# Side-chain changes at a nanobody–lectin interface

The target was a bulb-type lectin domain-containing protein from Marasmiineae.

Target sequence: MFLKQLLCVTALLASALSQSFVYPYGDELPENGALERGYGLISPSGAVTFGLTESGDLLLSALGKTLWSVTGTDASFVIMQPDGNLVAYTAQFVPVWFTNTVGNDHPYNLLCQDDGNLVLYEGGNIPVWYTNTAGQVP

Starting nanobody, numbered sequentially along the chain: EVQLVESGGGLVQPGRSLTLSCAASGFTYPIIVMGWYRQAPGKQRELVAAILASLKYQADSVKGRFTISRDNAKNSIYLQMNSLRPEDTALYYCAARESLDGHRKYWGQGTQVTVSS

Structure prediction before any mutation:
């Protein structure tokens, strides 16, 4: 019993400490930009990260604290579509999560911000979706 | 009126190649995803290949043999099918997802591919 409990605790701790991403876009996902598993955005200060984990979870974190997440999907990538929708897809291109922000006022960009918020901007400056996590950076 | 028109199917010997084409017209909103599905007799329809922006998907059963491509100027996609096998025999459907209403999906009528000696 004790050995099984120790293995459970160590597995949880290892999982919580192991998440990092590759950041090919810096802090901004432009139209047609995509993040596969293991890839993400990092805020200008480096304090806030967003990404798609190896298990398919969308994860927004600040200094090791989870601020926002989407779990329980089979997502293989998330893409900032040119129609204004941010969509997570399975490897078979089945949509499994989306912001539902279709519109015509280009450009659409997703920004990972130092304030802890993840924000989808329309027209470069109008927030049309956000995680509402501003001010939650420890 | 939304239309997806497939062409290029036929009867071929194992090991040969075919190219399928699908032309899309009549869409009111941008086409986001296009792809090829196939359905063999008595089987469920399965996704073979899809394209979204620069991203491509290919089913494991056709990797290395089939290649999807898109010509945005013609609003068309193509499936290059090399090294065809009898198990590739199926009715091949073009499909497209439009940006409106949760990515509404449209289907073509299908083009038959038969791989037989």
């Amino acid at each position: 019993m004790f050995l099984k409990q120790l293995l459970c605790v160590t597995a949880l701790l290892a999982s919580a400490l192991s998440q990092s991403f590759v950041y090919p876009y810096g802090d901004e996902l432009p139209e047609n930009g995509a993040l596969e598993r293991g890839y993400g955005l990092i805020s200008p200060s480096g304090a806030v990260t967003f990404g798609l984990t190896e298990s398919g979870d969308l994860l927004l974190s600040a200094l090791g604290k989870t601020l926002w997440s989407v779990t329980g999907t089979d997502a293989s990538f998330v893409i900032m579509q040119p129609d204004g929708n941010l969509v997570a897809y399975t490897a078979q291109f089945v949509p499994v999560w989306f912001t539902n922000t279709v519109g015509n006022d280009h450009p659409y960009n997703l920004l990972c911000q130092d304030d802890g918020n993840l924000v989808l901007y329309e027209g470069g400056n109008i927030p049309v979706w956000y995680t509402n996590t501003a001010g939650q950076v420890p | 009126e939304v239309q997806l028109v497939e062409s290029g199917g036929g009867l071929v010997q194992p090991g040969r190649s075919l190219t399928l084409s699908c032309a899309a017209s009549g869409f009111t909103y941008p086409i986001i995803v296009m792809g090829w599905y196939r359905q063999a007799p008595g089987k469920q329809r399965e996704l073979v290949a899809a394209i979204l922006a620069s991203l491509k998907y290919q089913a494991d059963s056709v990797k290395g043999r089939f290649t999807i491509s898109r010509d945005n100027a013609k609003n068309s996609i193509y499936l290059q099918m090399n090294s065809l096998r009898p198990e590739d025999t199926a009715l091949y459907y073009c499909a497209a997802r439009e940006s409106l209403d949760g990515h509404r999906k449209y289907w073509g009528q299908g083009t038959q591919v038969t791989v037989s000696s």

However plausible, the structures and binding effects described here were predicted, not measured.

## Contacts around target D83, F77 and F93

The first candidate carried S99→F in the binder's CDR3, where serine had rested against target D83. Versus the starting design, it was predicted to be the weaker binder. It could not be placed reliably on the target, perhaps because the ring was too bulky for this site.

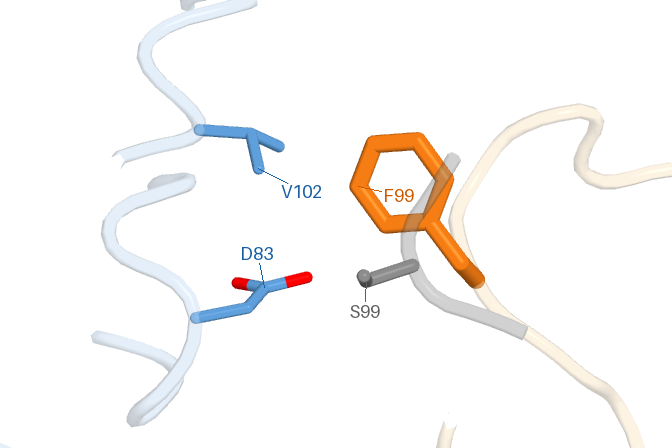
S99→F, with the old side chain in gray, the new one in orange, and target D83 and V102 in blue. Dashes in these pictures mark polar contacts in a single prediction; the discussion ignores those that don't recur across predictions.

The next candidate paired I32→V in CDR1 with Y57→R in CDR2. The isoleucine had touched target D83, and the tyrosine target A91, Q92 and F93. By the model's reckoning, its predicted binding was weaker than that of the starting design. No dependable pose emerged, and neither change could be blamed alone.

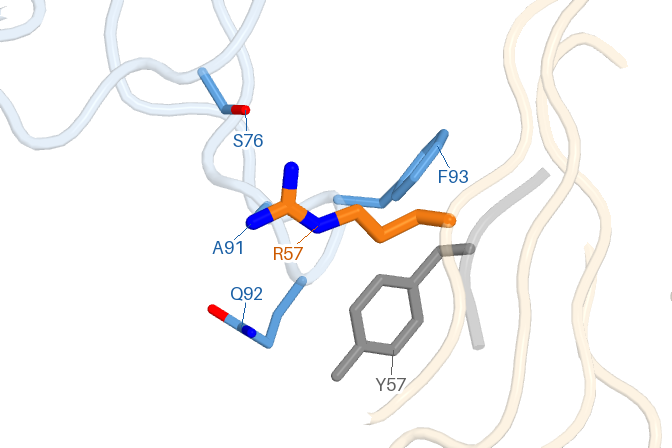
Y57→R beside target S76, A91, Q92 and F93.

I32→H and A53→H replaced residues lying against target D83 and N32, respectively. When assessed, this candidate was predicted to underperform the starting design. Its placement was uncertain, leaving no contacts to explain the result.

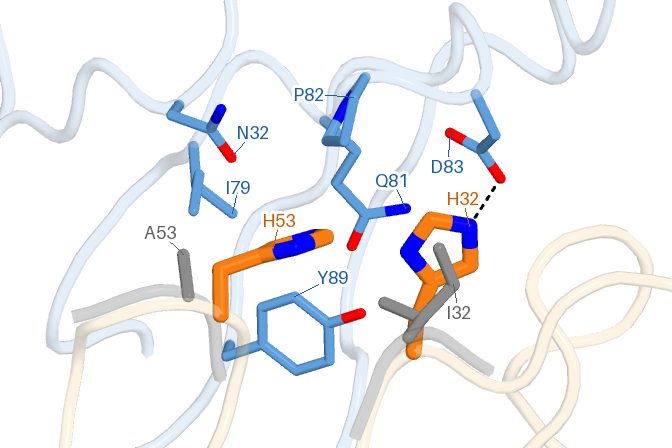
I32→H and A53→H near target N32, I79 and D83.

L55→M altered a CDR2 leucine that touched target F77. In our computational screen, it was predicted to leave binding about unchanged and was not kept. Methionine reached target E36, F77 and F93, and binder I32 met target P82, but these extra contacts apparently added little.

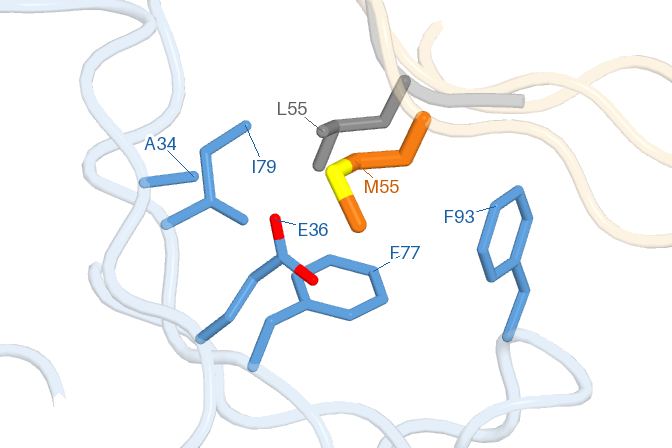
L55→M beside target E36, F77 and F93.

S99→D put an acid in place of the serine adjoining target D83. Relative to the starting design, this was expected to be a weaker binder. No reliable pose was found, although repulsion between neighbouring carboxylates was a plausible cause.

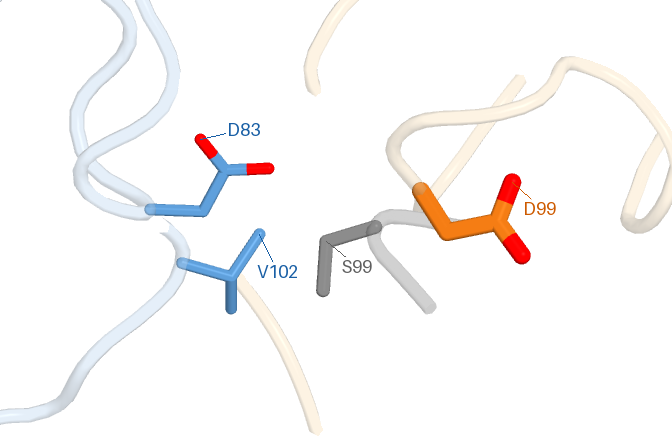
S99→D near target D83 and V102.

L55→R and K56→T replaced the leucine on target F77 and a lysine that only grazed target F93. The model judged this candidate a stronger binder, and it became the best design so far. Binder R55 formed a salt bridge with target E36 while lying against F77 and F93. Elsewhere, binder S99 traded its contact with target D83 for hydrogen bonds to Q81 and N85, and binder L52 and A53 parted from target I79 and N32. Arginine plausibly suited this patch by offering a charge to the acid and a long chain to the rings, though the paired changes left its share uncertain.

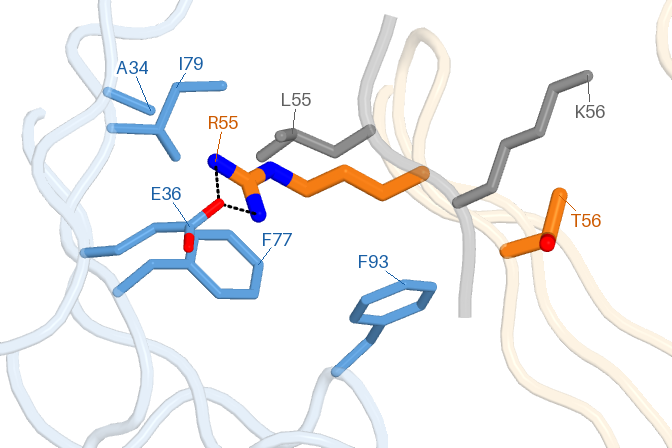
L55→R and K56→T beside target E36, F77 and F93.

## CDR3 and its neighbouring loops

On that background, G102→I replaced a CDR3 glycine that scarcely reached target F98. On assessment, the candidate was predicted to outperform the best design so far, and the change was carried forward. Isoleucine nestled against target V87, P95 and F98, while binder S99 lost its hydrogen bonds to target Q81 and N85. Covering this hydrophobic patch probably outweighed that loss.

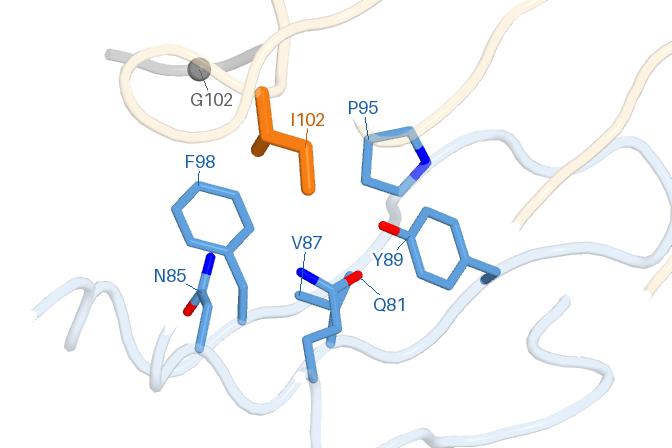
G102→I near target V87, P95 and F98, with the old binder laid onto the new pose.

A50→R and R97→L changed a CDR2 alanine touching target F93 and a CDR3 arginine touching target P95. Our screen predicted that the pair would greatly weaken binding. The complex could not be modelled with confidence. Arginine may have crowded the alanine's small space, but the two effects were not separable.

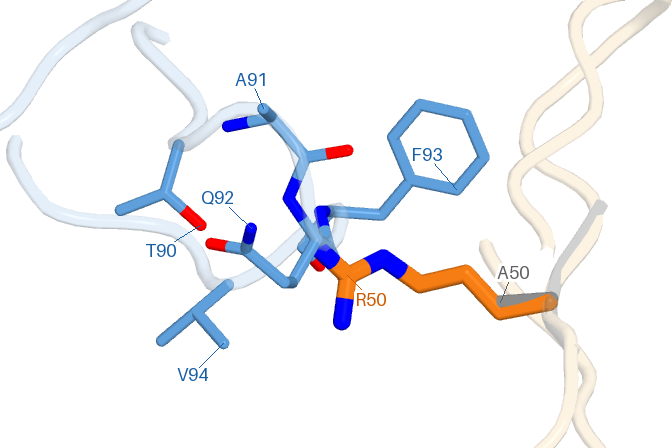
A50→R near target Q92, F93 and V94, laid onto the earlier design's pose.

I32→Y enlarged the CDR1 residue next to target D83. Against the best design so far, it was predicted to be the weaker binder. Tyrosine touched target Q81, P82 and D83 and hydrogen-bonded to the D83 backbone, so the contacts did not explain the decline.

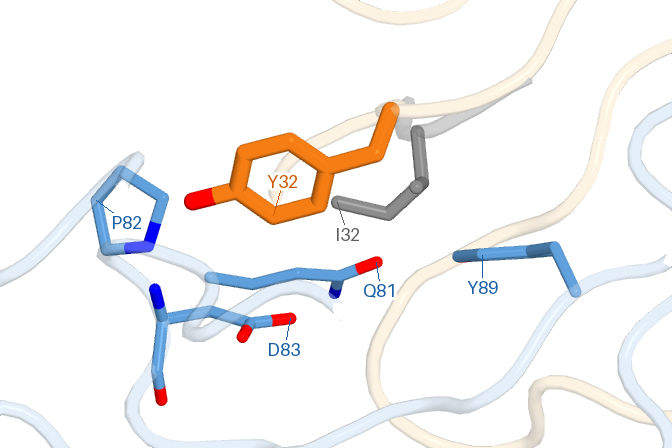
I32→Y beside target Q81, P82 and D83.

L52→I and R97→I altered the leucine against target Y89 and F93 and the arginine against target P95. By the model's estimate, binding was far weaker than for the best design so far. No trustworthy pose resulted. Isoleucine branches close to the backbone and might have fitted poorly at either site.

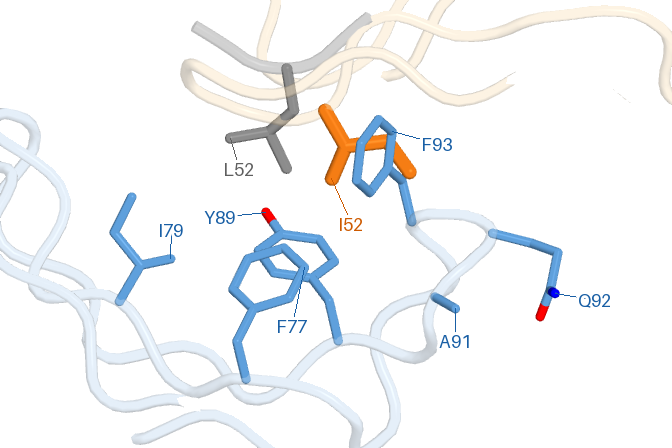
L52→I near target F77, Y89 and F93, laid onto the earlier design's pose.

## CDR2 beside target F93

I51→R changed a residue in only marginal contact with target F93. Once assessed, the candidate was expected to underperform the best design so far. Arginine made equally little contact, suggesting that the cost arose within the nanobody, perhaps in the support of CDR2.

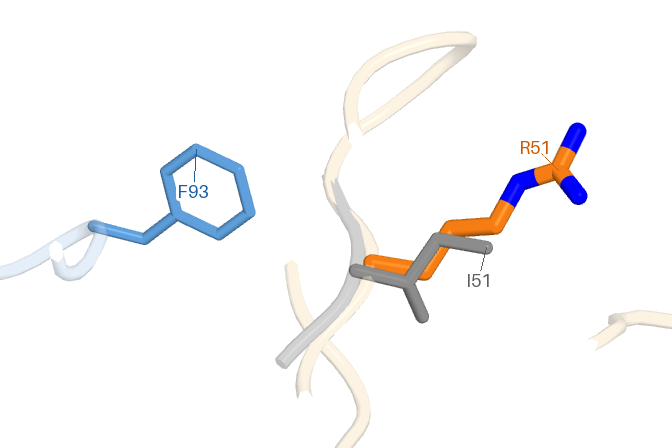
I51→R near target F93.

Y57→F removed the hydroxyl from a ring resting on target Q92 and F93. In the screen, predicted binding stayed about the same, and tyrosine was retained. Phenylalanine kept both contacts, implying that the hydroxyl contributed little.

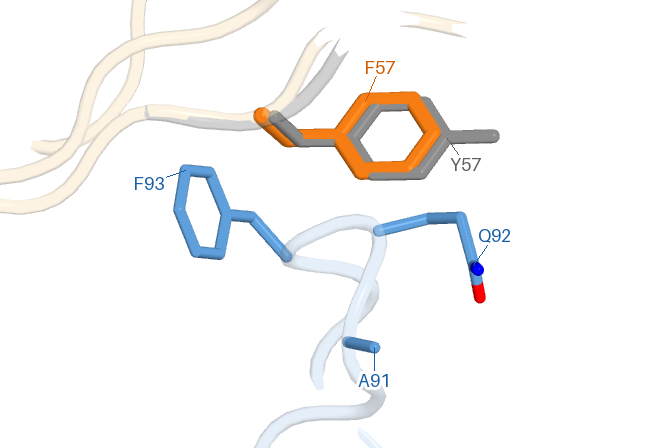
Y57→F beside target A91, Q92 and F93.

I51→L exchanged the isoleucine skimming target F93 for its isomer. Compared with the best design so far, this was predicted to be the weaker binder. Leucine also hardly met the target. As with arginine, the likely loss was isoleucine's particular fit within the binder.

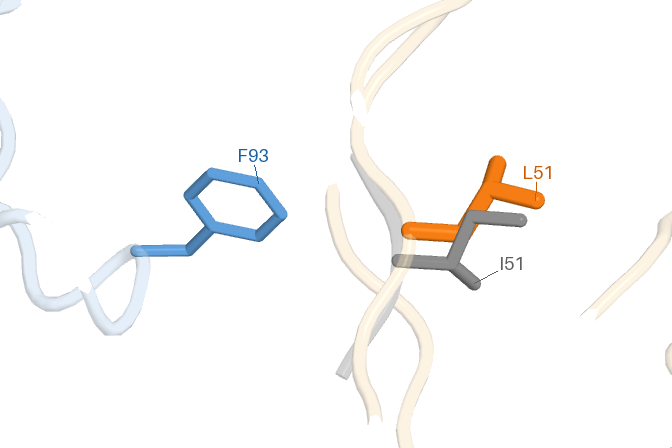
I51→L near target F93.

## The surface spanning target F77, F93 and F98

H103→R replaced a CDR3 histidine lying against target F98. The model rated this a far stronger binder, making it the best design so far. Arginine kept the same partner, while binder I102 lost contact with target V87. The contacts alone did not explain the gain, though a cation–π interaction with target F98 was one possibility.

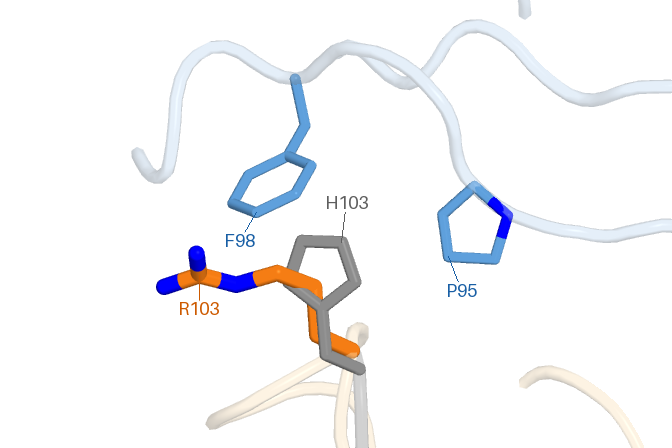
H103→R beside target P95 and F98.

R55→Q substituted a neutral amide for the arginine that paired with target E36 and touched F77 and F93. When evaluated, the candidate was predicted to fall far short of the best design so far. It had no reliable pose. Since neutral methionine had merely matched leucine here, the salt bridge probably accounted for much of arginine's value.

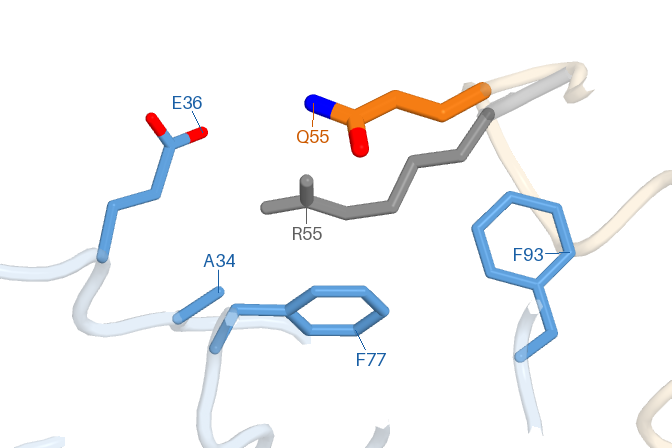
R55→Q near target E36, F77 and F93, laid onto the earlier design's pose.

I102→P and R103→F changed two residues on target F98, the first of which also touched target P95. Our computational screen predicted a large loss of binding. Proline preserved both contacts, and phenylalanine met target P95, V96 and F98. A constrained backbone or the missing positive charge could have been responsible.

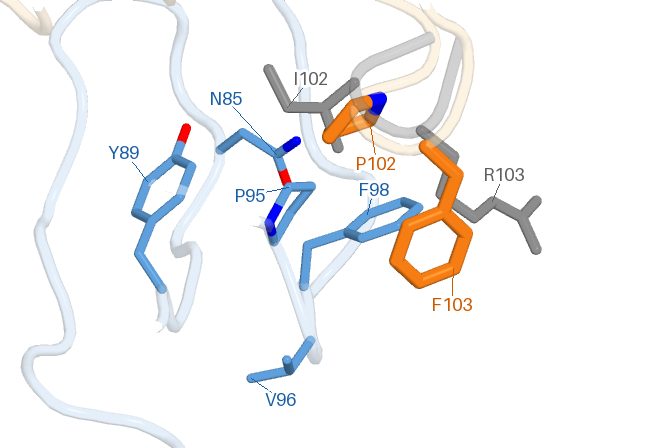
I102→P and R103→F beside target P95, V96 and F98.

L52→V shortened the CDR2 side chain resting on target Y89 and F93. Versus the best design so far, it was expected to be a much weaker binder. Valine kept target F93 and gained F77 but lost Y89, while binder I32 picked up target D83. Leucine's reach and branching seemed to matter, consistent with the earlier candidate containing L52→I.

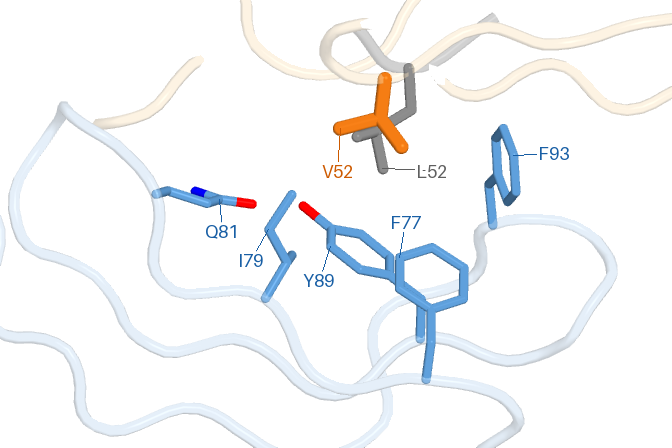
L52→V beside target F77, Y89 and F93.

I102→L moved the branch point of the side chain touching target P95 and F98. By the model's reckoning, its predicted binding roughly matched that of the best design so far, so isoleucine stayed. Leucine held both contacts and added target V87, suggesting that this patch accepted either aliphatic shape.

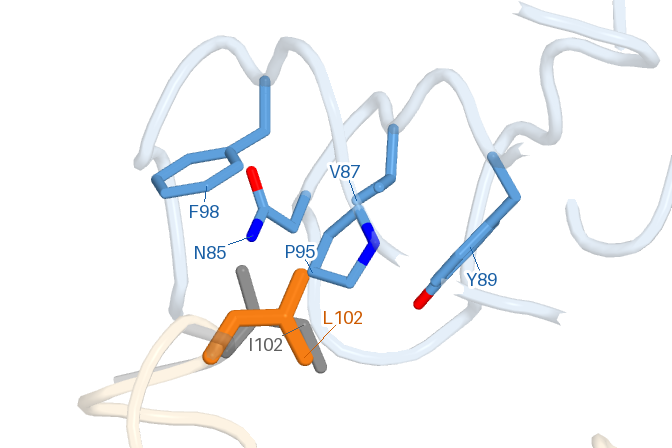
I102→L beside target V87, P95 and F98.

## The interface as a whole

The best design overall combined L55→R, K56→T, G102→I and H103→R. It was predicted to bind far better than the starting design, with a confidently modelled interface.

Final sequence: EVQLVESGGGLVQPGRSLTLSCAASGFTYPIIVMGWYRQAPGKQRELVAAILASRTYQADSVKGRFTISRDNAKNSIYLQMNSLRPEDTALYYCAARESLDIRRKYWGQGTQVTVSS

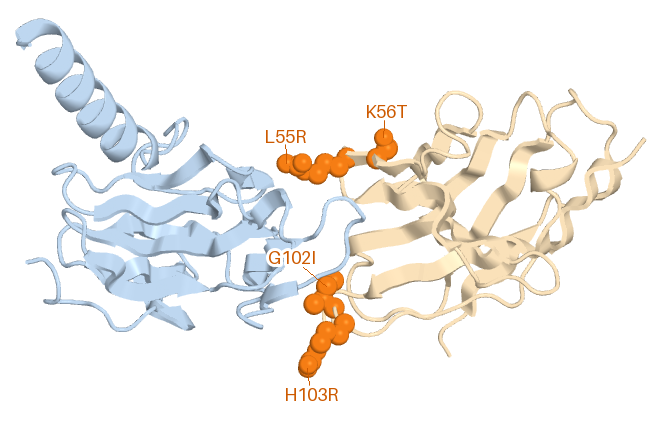
The final complex, with the target in pale blue, the binder in pale orange and the changed side chains as orange spheres.

The predictions favored a binder that covered two largely aromatic patches. At the first, binder V33, A50, L52, R55 and Y57 surrounded target F93, with framework L47 against target Q92. The preferred side chains were leucine at 52 to reach target Y89, arginine at 55 to pair with target E36, and either tyrosine or phenylalanine at 57. At the second, binder R97, I102 and R103 covered target P95 and F98, with isoleucine or leucine favored at 102 and arginine at 103.

The predictions argued against shortening binder L52, neutralising R55, replacing I51, placing tyrosine at 32, or putting a bulky or acidic residue at 99. Changes to binder A50, A53 and R97, like proline at 102 and phenylalanine at 103, were tried only in pairs, so the case against each was less certain. Additional contacts alone did not reliably improve predicted binding; side-chain shape and charge appeared to matter more.